# A nanobody against the ATPase of a phosphate transporter

The target is the ATPase component of an ABC-type phosphate transport system from Actinomycetota.

Target sequence: MSEPLFAFEDVTLVRDGRPILDHVTLDIPTGGITAVTGPSGSGKSTLLRCCNLLEVPTSGRILYCGTPLTGFGSLDPLTLRRQVAMVFQRPTVFAGTAFDNLRAADGSLDEDAATALLSEVGLEASYLDREADTLSGGESQRLCLARALATQPDVLLADEVTSALDEDATGVLEELAHRLVAPEAQGGRDLSVLWVSHDPAQVQRIADRSILIDAGTVTA

Starting nanobody, numbered sequentially along its chain: DVQLVESGGGLVQPGGSLRLSCVASGFTLSDYEMGWVRQAPGKGLEWVSDILPGDKTVYADSVKGRFAISRDNAKNTLYLQMNRLKPEDTAVYYCARHSDPYIPGSPAGIDIAGQGTQVTVSS

In silico complex, binder last:
């Protein structure tokens, strides 16, 4: 049996006296798109945020490629967050240009590398000089995706990244996710993607597999 | 009103120490990723250190082993202990609350910062 990308071992997370995650035991395989589904408030985003320690379990543990995220022998958190990058539901762009936003992730980027990142997410090179606050919601989300990719991650955590987008912009991000998980020989990045969605039709369109979470517990 | 108020800066000789304090009001400091960023004269913001949920600490390479971030939840206060100070550490130091996204090694993603406290390291 191959080593899972993430292994959750009896993970509980309590917030304000309530278990948001409740004894979650789960293996997530490497590669493709793994969807995380369930009702609003079920713990989907919390489960995702535990994968790079934006949230820290109250008890239990999580392993990333066999290495614990916390405790003795765990990965350095900065290294973890570069390898396991997150794109959020609300695209947060920083003051400045699109180029400034990309350089926030990698200060050594030159214009050619930044243009390549923009092209990868379907934005023209002319966007480099655009003020980030003039971008549409879909453009902003693609810029945030490009910024996440600038760290050359192995895993992408996508937290309802299309929920505020129109149908065309949603389609663009879904196609980008498929390209990112494709092998490098086919122009992809060999990424593993965890994708939180409320939309069952979207999950049907994009997911290679799915995890259902309800009231803080998981079923395969 | 959400506020961060830094204090503890000053003039110090190379090799000296200072402890910066940051009192938070209007929110519970321990619920957030908190950190320190600094701005040297004529330069942009530079990330210094963060304290993450679960009290894990991370540092920029330039300060690792010399600086220590900590917090006192009872006083809702963040600290930065700075030892073996160098002239290159001269800057205005800002206490910061991070929003999403967190970007490693970058001062980007700050949703609230204080007014700053000046640290000058001079022989």
């Amino acid at each position: 049996m191959s080593e899972p990308l993430f292994a959750f071992e009896d993970v509980t997370l309590v917030r304000d006296g309530r278990p948001i995650l409740d004894h979650v035991t789960l293996d997530i395989p490497t590669g493709g798109i793994t969807a995380v589904t369930g009702p609003s408030g079920s713990g989907k985003s919390t489960l995702l945020r535990c994968c790079n320690l934006l949230e820290v379990p109250t008890s239990g543990r999580i392993l990333y490629c066999g290495t614990p995220l916390t405790g003795f022998g765990s990965l350095d958190p900065l290294t973890l967050r570069r390898q396991v990058a997150m794109v959020f539901q609300r695209p947060t762009v920083f003051a400045g240009t699109a180029f400034d936003n990309l350089r926030a992730a990698d200060g050594s980027l030159d214009e050619d590398a930044a243009t390549a990142l923009l092209s990868e997410v379907g934005l023209e090179a002319s966007y480099l000089d655009r003020e980030a606050d003039t971008l549409s919601g879909g453009e902003s989300q693609r810029l945030c995706l490009a910024r996440a990719l600038a760290t050359q991650p192995d895993v992408l955590l996508a937290d309802e990244v299309t929920s505020a987008l129109d149908e065309d912009a949603t389609g663009v991000l879904e196609e980008l996710a498929h390209r990112l998980v494709a092998p490098e020989a086919q122009g992809g990045r060999d990424l593993s993607v965890l994708w939180v969605s409320h939309d069952p039709a979207q999950v049907q369109r994009i997911a290679d597999r799915s995890i259902l979470i309800d009231a803080g517990t998981v079923t395969a | 009103d959400v506020q961060l108020v830094e204090s503890g800066g000053g003039l110090v000789q190379p090799g000296g120490s200072l402890r910066l304090s940051c009192v938070a009001s209007g929110f519970t400091l321990s619920d957030y990723e908190m950190g320190w960023v600094r701005q040297a004269p004529g330069k942009g913001l530079e990330w210094v250190s963060d304290i993450l949920p679960g009290d894990k600490t991370v540092y920029a390479d330039s300060v690792k082993g010399r600086f220590a971030i900590s917090r006192d939840n009872a006083k809702n206060t963040l600290y930065l202990q700075m030892n073996r100070l160098k002239p290159e550490d001269t800057a205005v130091y800002y206490c910061a609350r991070h929003s999403d996204p967190y970007i490693p090694g970058s001062p980007a993603g700050i949703d609230i910062a204080g007014q700053g406290t000046q640290v000058t390291v001079s022989s």

All structures and binding effects described here come from computation, and none has been measured.

## CDR2 and CDR3 across the site

The first variant combines L52Q in the nanobody's CDR2 with D100Y in CDR3. L52 rests against target P77, while D100 forms a salt bridge with target R49, lies against F88 and hydrogen bonds through its backbone to T92. Predicted binding is greatly reduced, and the nanobody can no longer be placed with confidence. Losing either the nonpolar contact or the charge pair could be responsible, and neither change is kept.

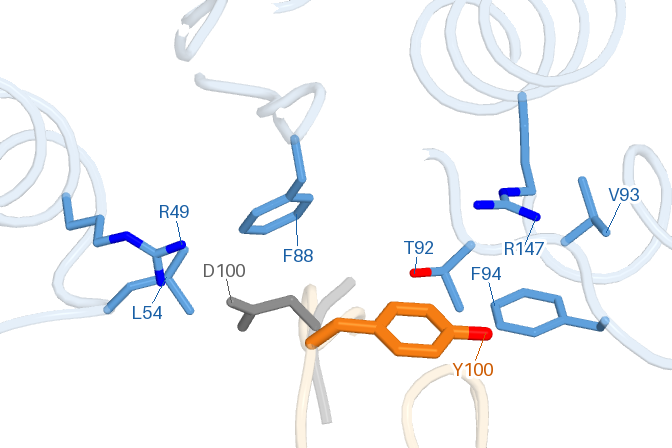
D100Y is laid onto the earlier pose, with the old side chain in gray, the new one in orange and target residues, including R49, F88 and T92, in blue. These views use one predicted model apiece and draw its polar contacts as dashes; the description keeps to bonds found in a majority of the models.

Next, V58L and S106T each add a carbon to the starting design. Binder V58 touches P77 and L78 on a target helix, and binder S106 hydrogen bonds to the backbone of target A104. The pair sharply reduces predicted binding and leaves no reliable pose. Crowding at one of the sites is conceivable, but there are no contacts to show it.

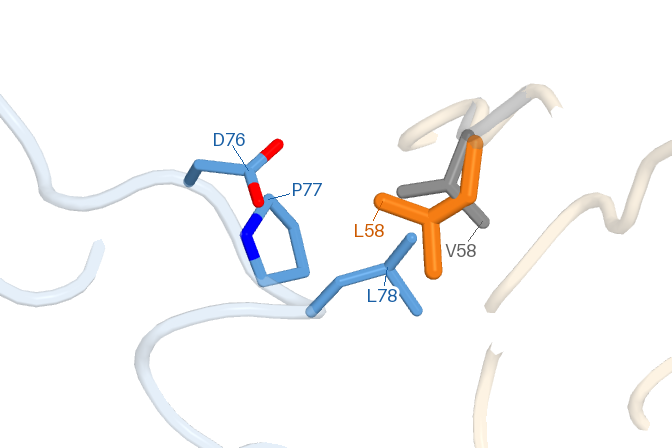
V58L is superimposed on the earlier pose beside target D76, P77 and L78.

Another variant puts isoleucine at two binder positions, through L52I and P101I. L52 contacts target P77, and P101 sits against F88 and T92 in a target loop. Predicted binding is much reduced. With no dependable model of the complex, the effect of earlier branching at position 52 cannot be separated from that of a larger hydrophobic group at 101.

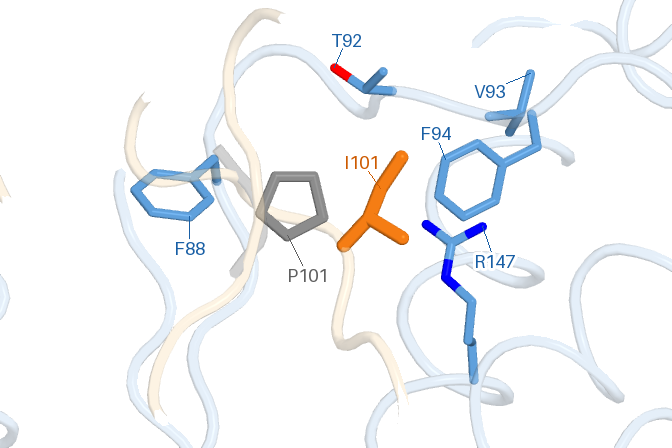
P101I is shown with target F88, T92, F94 and R147.

P104Q is made alone, still on the starting design. This CDR3 proline lies against target L78, R81 and R82. With glutamine there, predicted binding is strongly reduced and the binding geometry becomes uncertain. A leucine and the aliphatic stems of two arginines can make a fairly greasy surface, so a polar amide is plausibly a poor match.

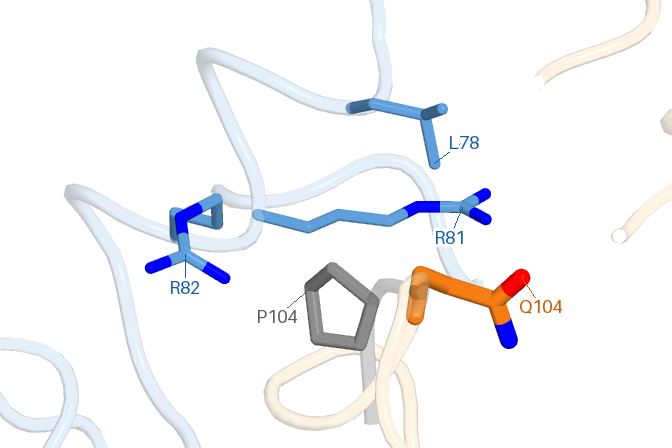
P104Q is shown next to target L78, R81 and R82.

## Around target R49 and R81

D100N removes the charge that pairs with target R49, and its companion G109M adds a long side chain where the binder only grazes target F94. Together they reduce predicted binding by a wide margin, and no trustworthy pose emerges. Asparagine has roughly the shape of aspartate but cannot form a salt bridge, which may be the cost here. Replacing the glycine could equally disturb the fold of CDR3.

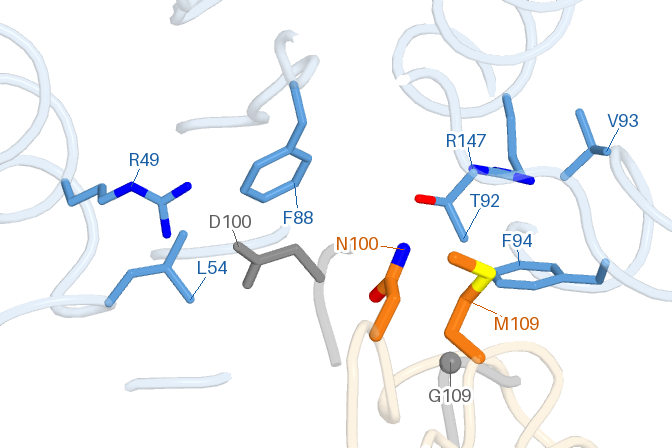
D100N and G109M are laid onto the earlier pose near target R49, F88, T92 and F94.

The next variant makes two alanine changes, E33A and P104A. Binder E33, in CDR1, has a salt bridge to target R81, and binder P104 touches that same arginine along with L78 and R82. Predicted binding is heavily reduced, with the nanobody's placement left in doubt. R81 probably loses both a countercharge and some nonpolar cover, though their separate weights are unknown.

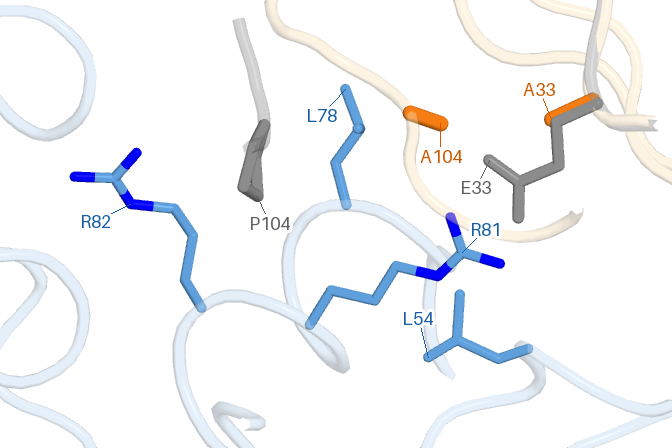
P104A and E33A are superimposed on the earlier pose with target L54, L78, R81 and R82.

## The target helix at P77 and its neighbors

K56E reverses a charge in CDR2 and is paired with P104Q. Binder K56 hydrogen bonds to target S74 and the backbone of L69 and also touches P77, while binder P104 meets target L78, R81 and R82. Relative to the start, which is still the best design so far, predicted binding is greatly reduced. There is no credible pose, and since P104Q does the same by itself, the result says little about K56E.

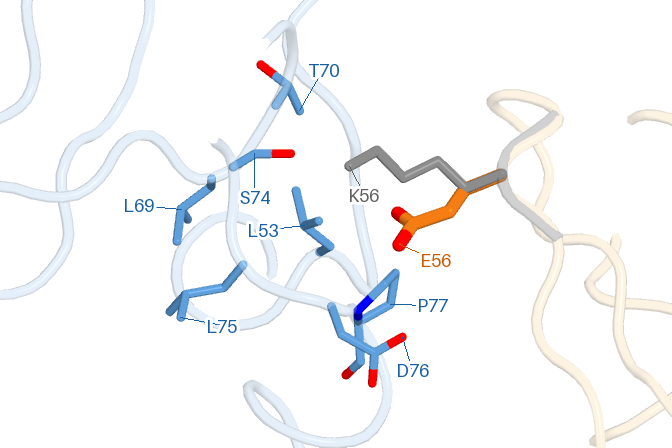
K56E is laid onto the earlier pose among target L69, T70, S74 and P77.

P104L, a single change, replaces the proline on target L78, R81 and R82 with leucine. Predicted binding is greatly improved, and this variant becomes the best design so far. Binder L104 keeps target L78 and R81, gives up R82 and reaches P77. Leucine and glutamine are similar in size, and both lift proline's restraint on the backbone, so their opposite effects suggest that the gain comes from a nonpolar fit against the helix.

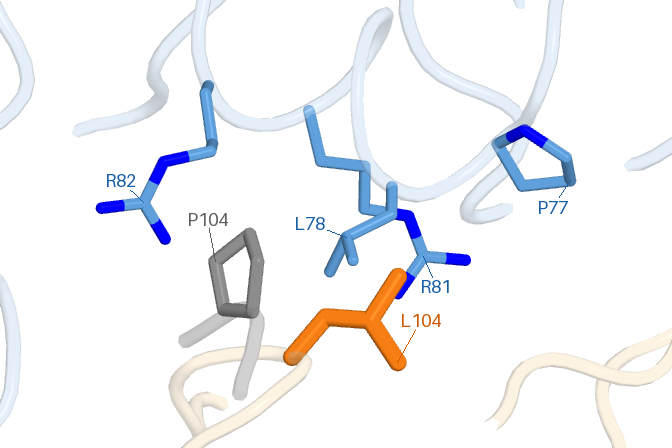
P104L is shown against target P77, L78, R81 and R82.

On that background, L52N and L104F alter two binder leucines facing this helix. L52 touches target P77, and L104 covers P77, L78 and R81. The result is a large reduction in predicted binding, without a pose firm enough to interpret. A rigid aromatic ring may be too bulky at 104, or asparagine too polar at 52. Both leucines stay.

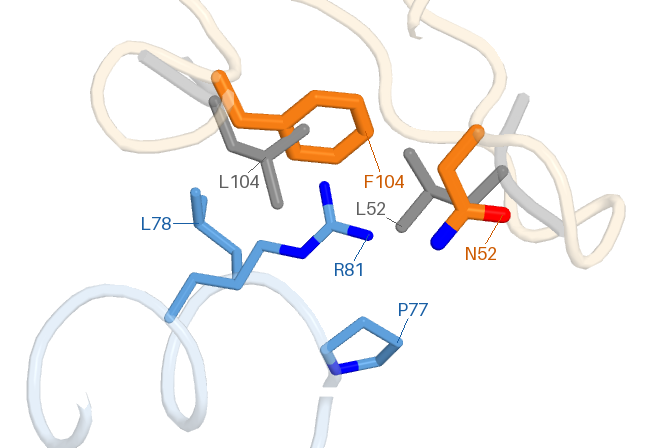
L104F and L52N are shown with target P77, L78 and R81.

## Between target R49, F88 and R147

D100E and S106T are added to the design carrying L104. In this complex, binder D100 has only its salt bridge to target R49, and binder S106 makes minimal contact with target A104. Predicted binding is much improved, and both changes are carried forward.

E100 retains the bridge and also contacts target F88, with a backbone hydrogen bond to T92. These are the two additional interactions that aspartate had in the starting design. T106 remains at the fringe of target A104. The contacts suggest that glutamate's extra methylene lets the loop settle while still reaching R49, but no variant tests D100E alone.

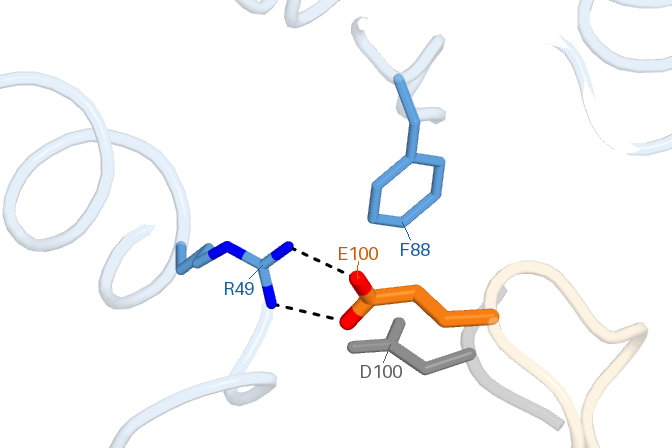
D100E is shown beside target R49 and F88.

E100W then puts a large aromatic group in place of the glutamate that engages target R49, F88 and T92. This strongly reduces predicted binding, so E100 is retained. The tryptophan lies against target L54 and F88, but both the salt bridge and the backbone hydrogen bond are gone. Added hydrophobic surface apparently cannot pay for them, which agrees with the earlier variants containing tyrosine or asparagine here.

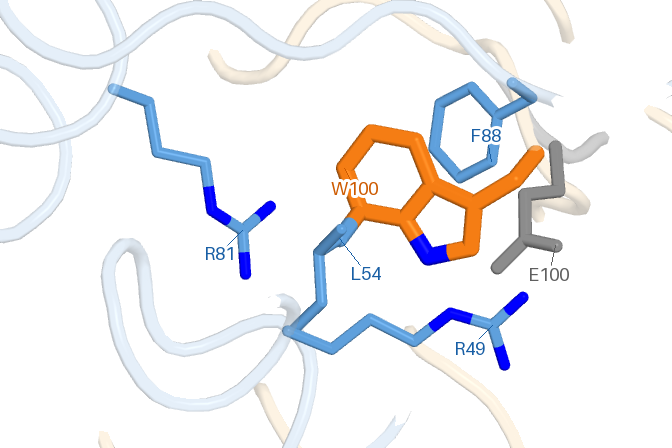
E100W is shown among target R49, L54, R81 and F88.

The following variant removes a charge from CDR2 with K56I and adds one to CDR3 with P101D. In the best design so far, binder K56 hydrogen bonds to target S74 and touches P77, and binder P101 rests on target F88 and T92. Predicted binding is improved, and both changes are kept.

D101 preserves the proline's contacts and adds a contact with target F94, a hydrogen bond to T92 and a salt bridge to R147. I56 trades the lysine's partners for target L53, and binder L52 eases away from target P77. The new charge pair is an attractive explanation, since the isoleucine tried earlier at 101 could offer nothing like it, but I56 may contribute as well.

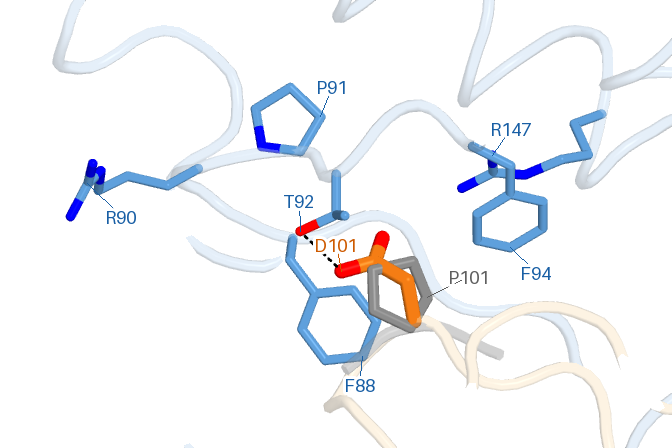
P101D is shown with target F88, T92, F94 and R147.

## The surroundings of target R81

E33D shortens the binder acid that pairs with target R81, while L52F enlarges a side chain that now only brushes target P77 and R81. Predicted binding is reduced, and the best design so far stands.

D33 still makes the salt bridge, and F52 lies against target L53, P77 and R81. Elsewhere, binder I56 gains target V56, and binder Y102 gains a hydrogen bond to target R81. In exchange, binder P53, V58 and D101 lose their contacts with target V56, L78 and F94, respectively. The larger ring or the shorter acid may shift the nanobody enough to spoil the fit at other positions.

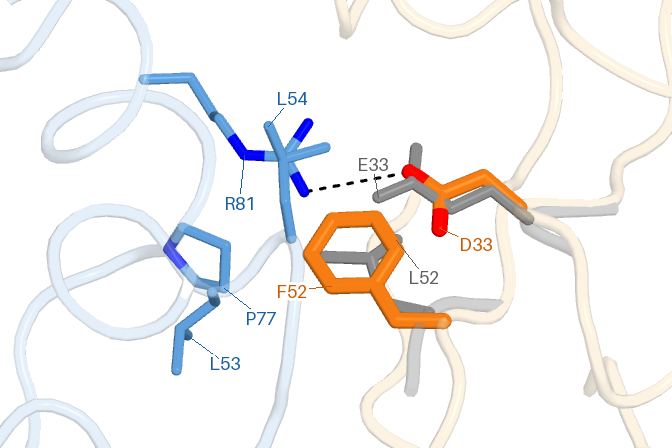
L52F and E33D are shown near target L53, L54, P77 and R81.

L104E and G105W change adjacent CDR3 residues. L104 sits on target P77, L78 and R81, and G105 scarcely reaches L78. Here predicted binding is greatly reduced, and neither change is adopted.

E104 keeps target L78 and R81 and forms a salt bridge with the arginine, but it loses P77. W105 contacts target R82 and T151 and hydrogen bonds to the backbone of A105. Binder L52 picks up target R81, while binder D101 loses its hydrogen bond to target T92. The contacts alone do not explain so large a drop. One possibility is the cost of stripping water from a carboxylate on a nonpolar patch, and another is that tryptophan strains a turn suited to glycine.

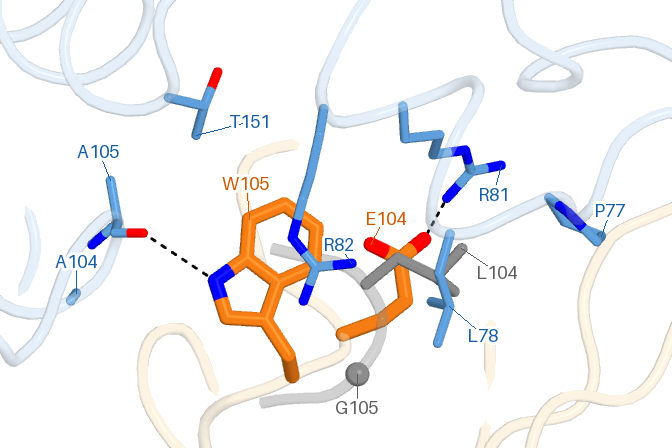
L104E and G105W are shown with target L78, R81, R82, A105 and T151.

## The whole interface

The best design overall carries K56I, D100E, P101D, P104L and S106T. Its predicted binding is greatly improved over the start, and its interface is modelled with confidence.

Final sequence: DVQLVESGGGLVQPGGSLRLSCVASGFTLSDYEMGWVRQAPGKGLEWVSDILPGDITVYADSVKGRFAISRDNAKNTLYLQMNRLKPEDTAVYYCARHSEDYILGTPAGIDIAGQGTQVTVSS

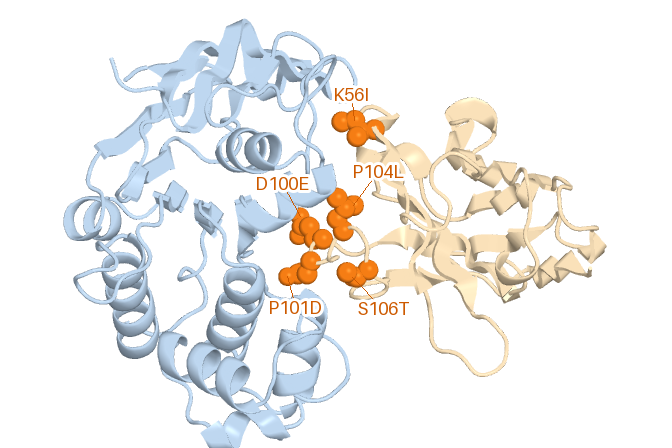
The final complex is shown with the target in pale blue, the binder in pale orange and the side chains that differ from the start as orange spheres.

The predictions favor a binder that meets the target's arginines with well-placed acids: binder E33 with target R81, E100 with R49, and D101 with R147. The evidence is strongest at position 100, where every variant lacking the charge has much weaker predicted binding. The preference for glutamate over aspartate there, and for aspartate at 101, is less certain because each arrives with a second change.

Around these charge pairs, the predictions favor moderately sized aliphatic side chains. The clearest case is leucine at binder position 104, against target P77, L78 and R81, with binder W47 and V58 on the same helix. Binder I103 and A108 cover target F94 and A104, although neither is varied, and binder P53 and I56 meet target V56 and L53, respectively.

The predictions argue against polar or charged residues at binder position 104, even when a salt bridge is within reach, and against giving up the acid at 100. Variants with new aromatic rings at 52, 100, 104 or 105 all have reduced predicted binding, though only E100W is tested alone. On this surface, modelled binding appears to depend more on matching charge and size at each position than on adding contacts.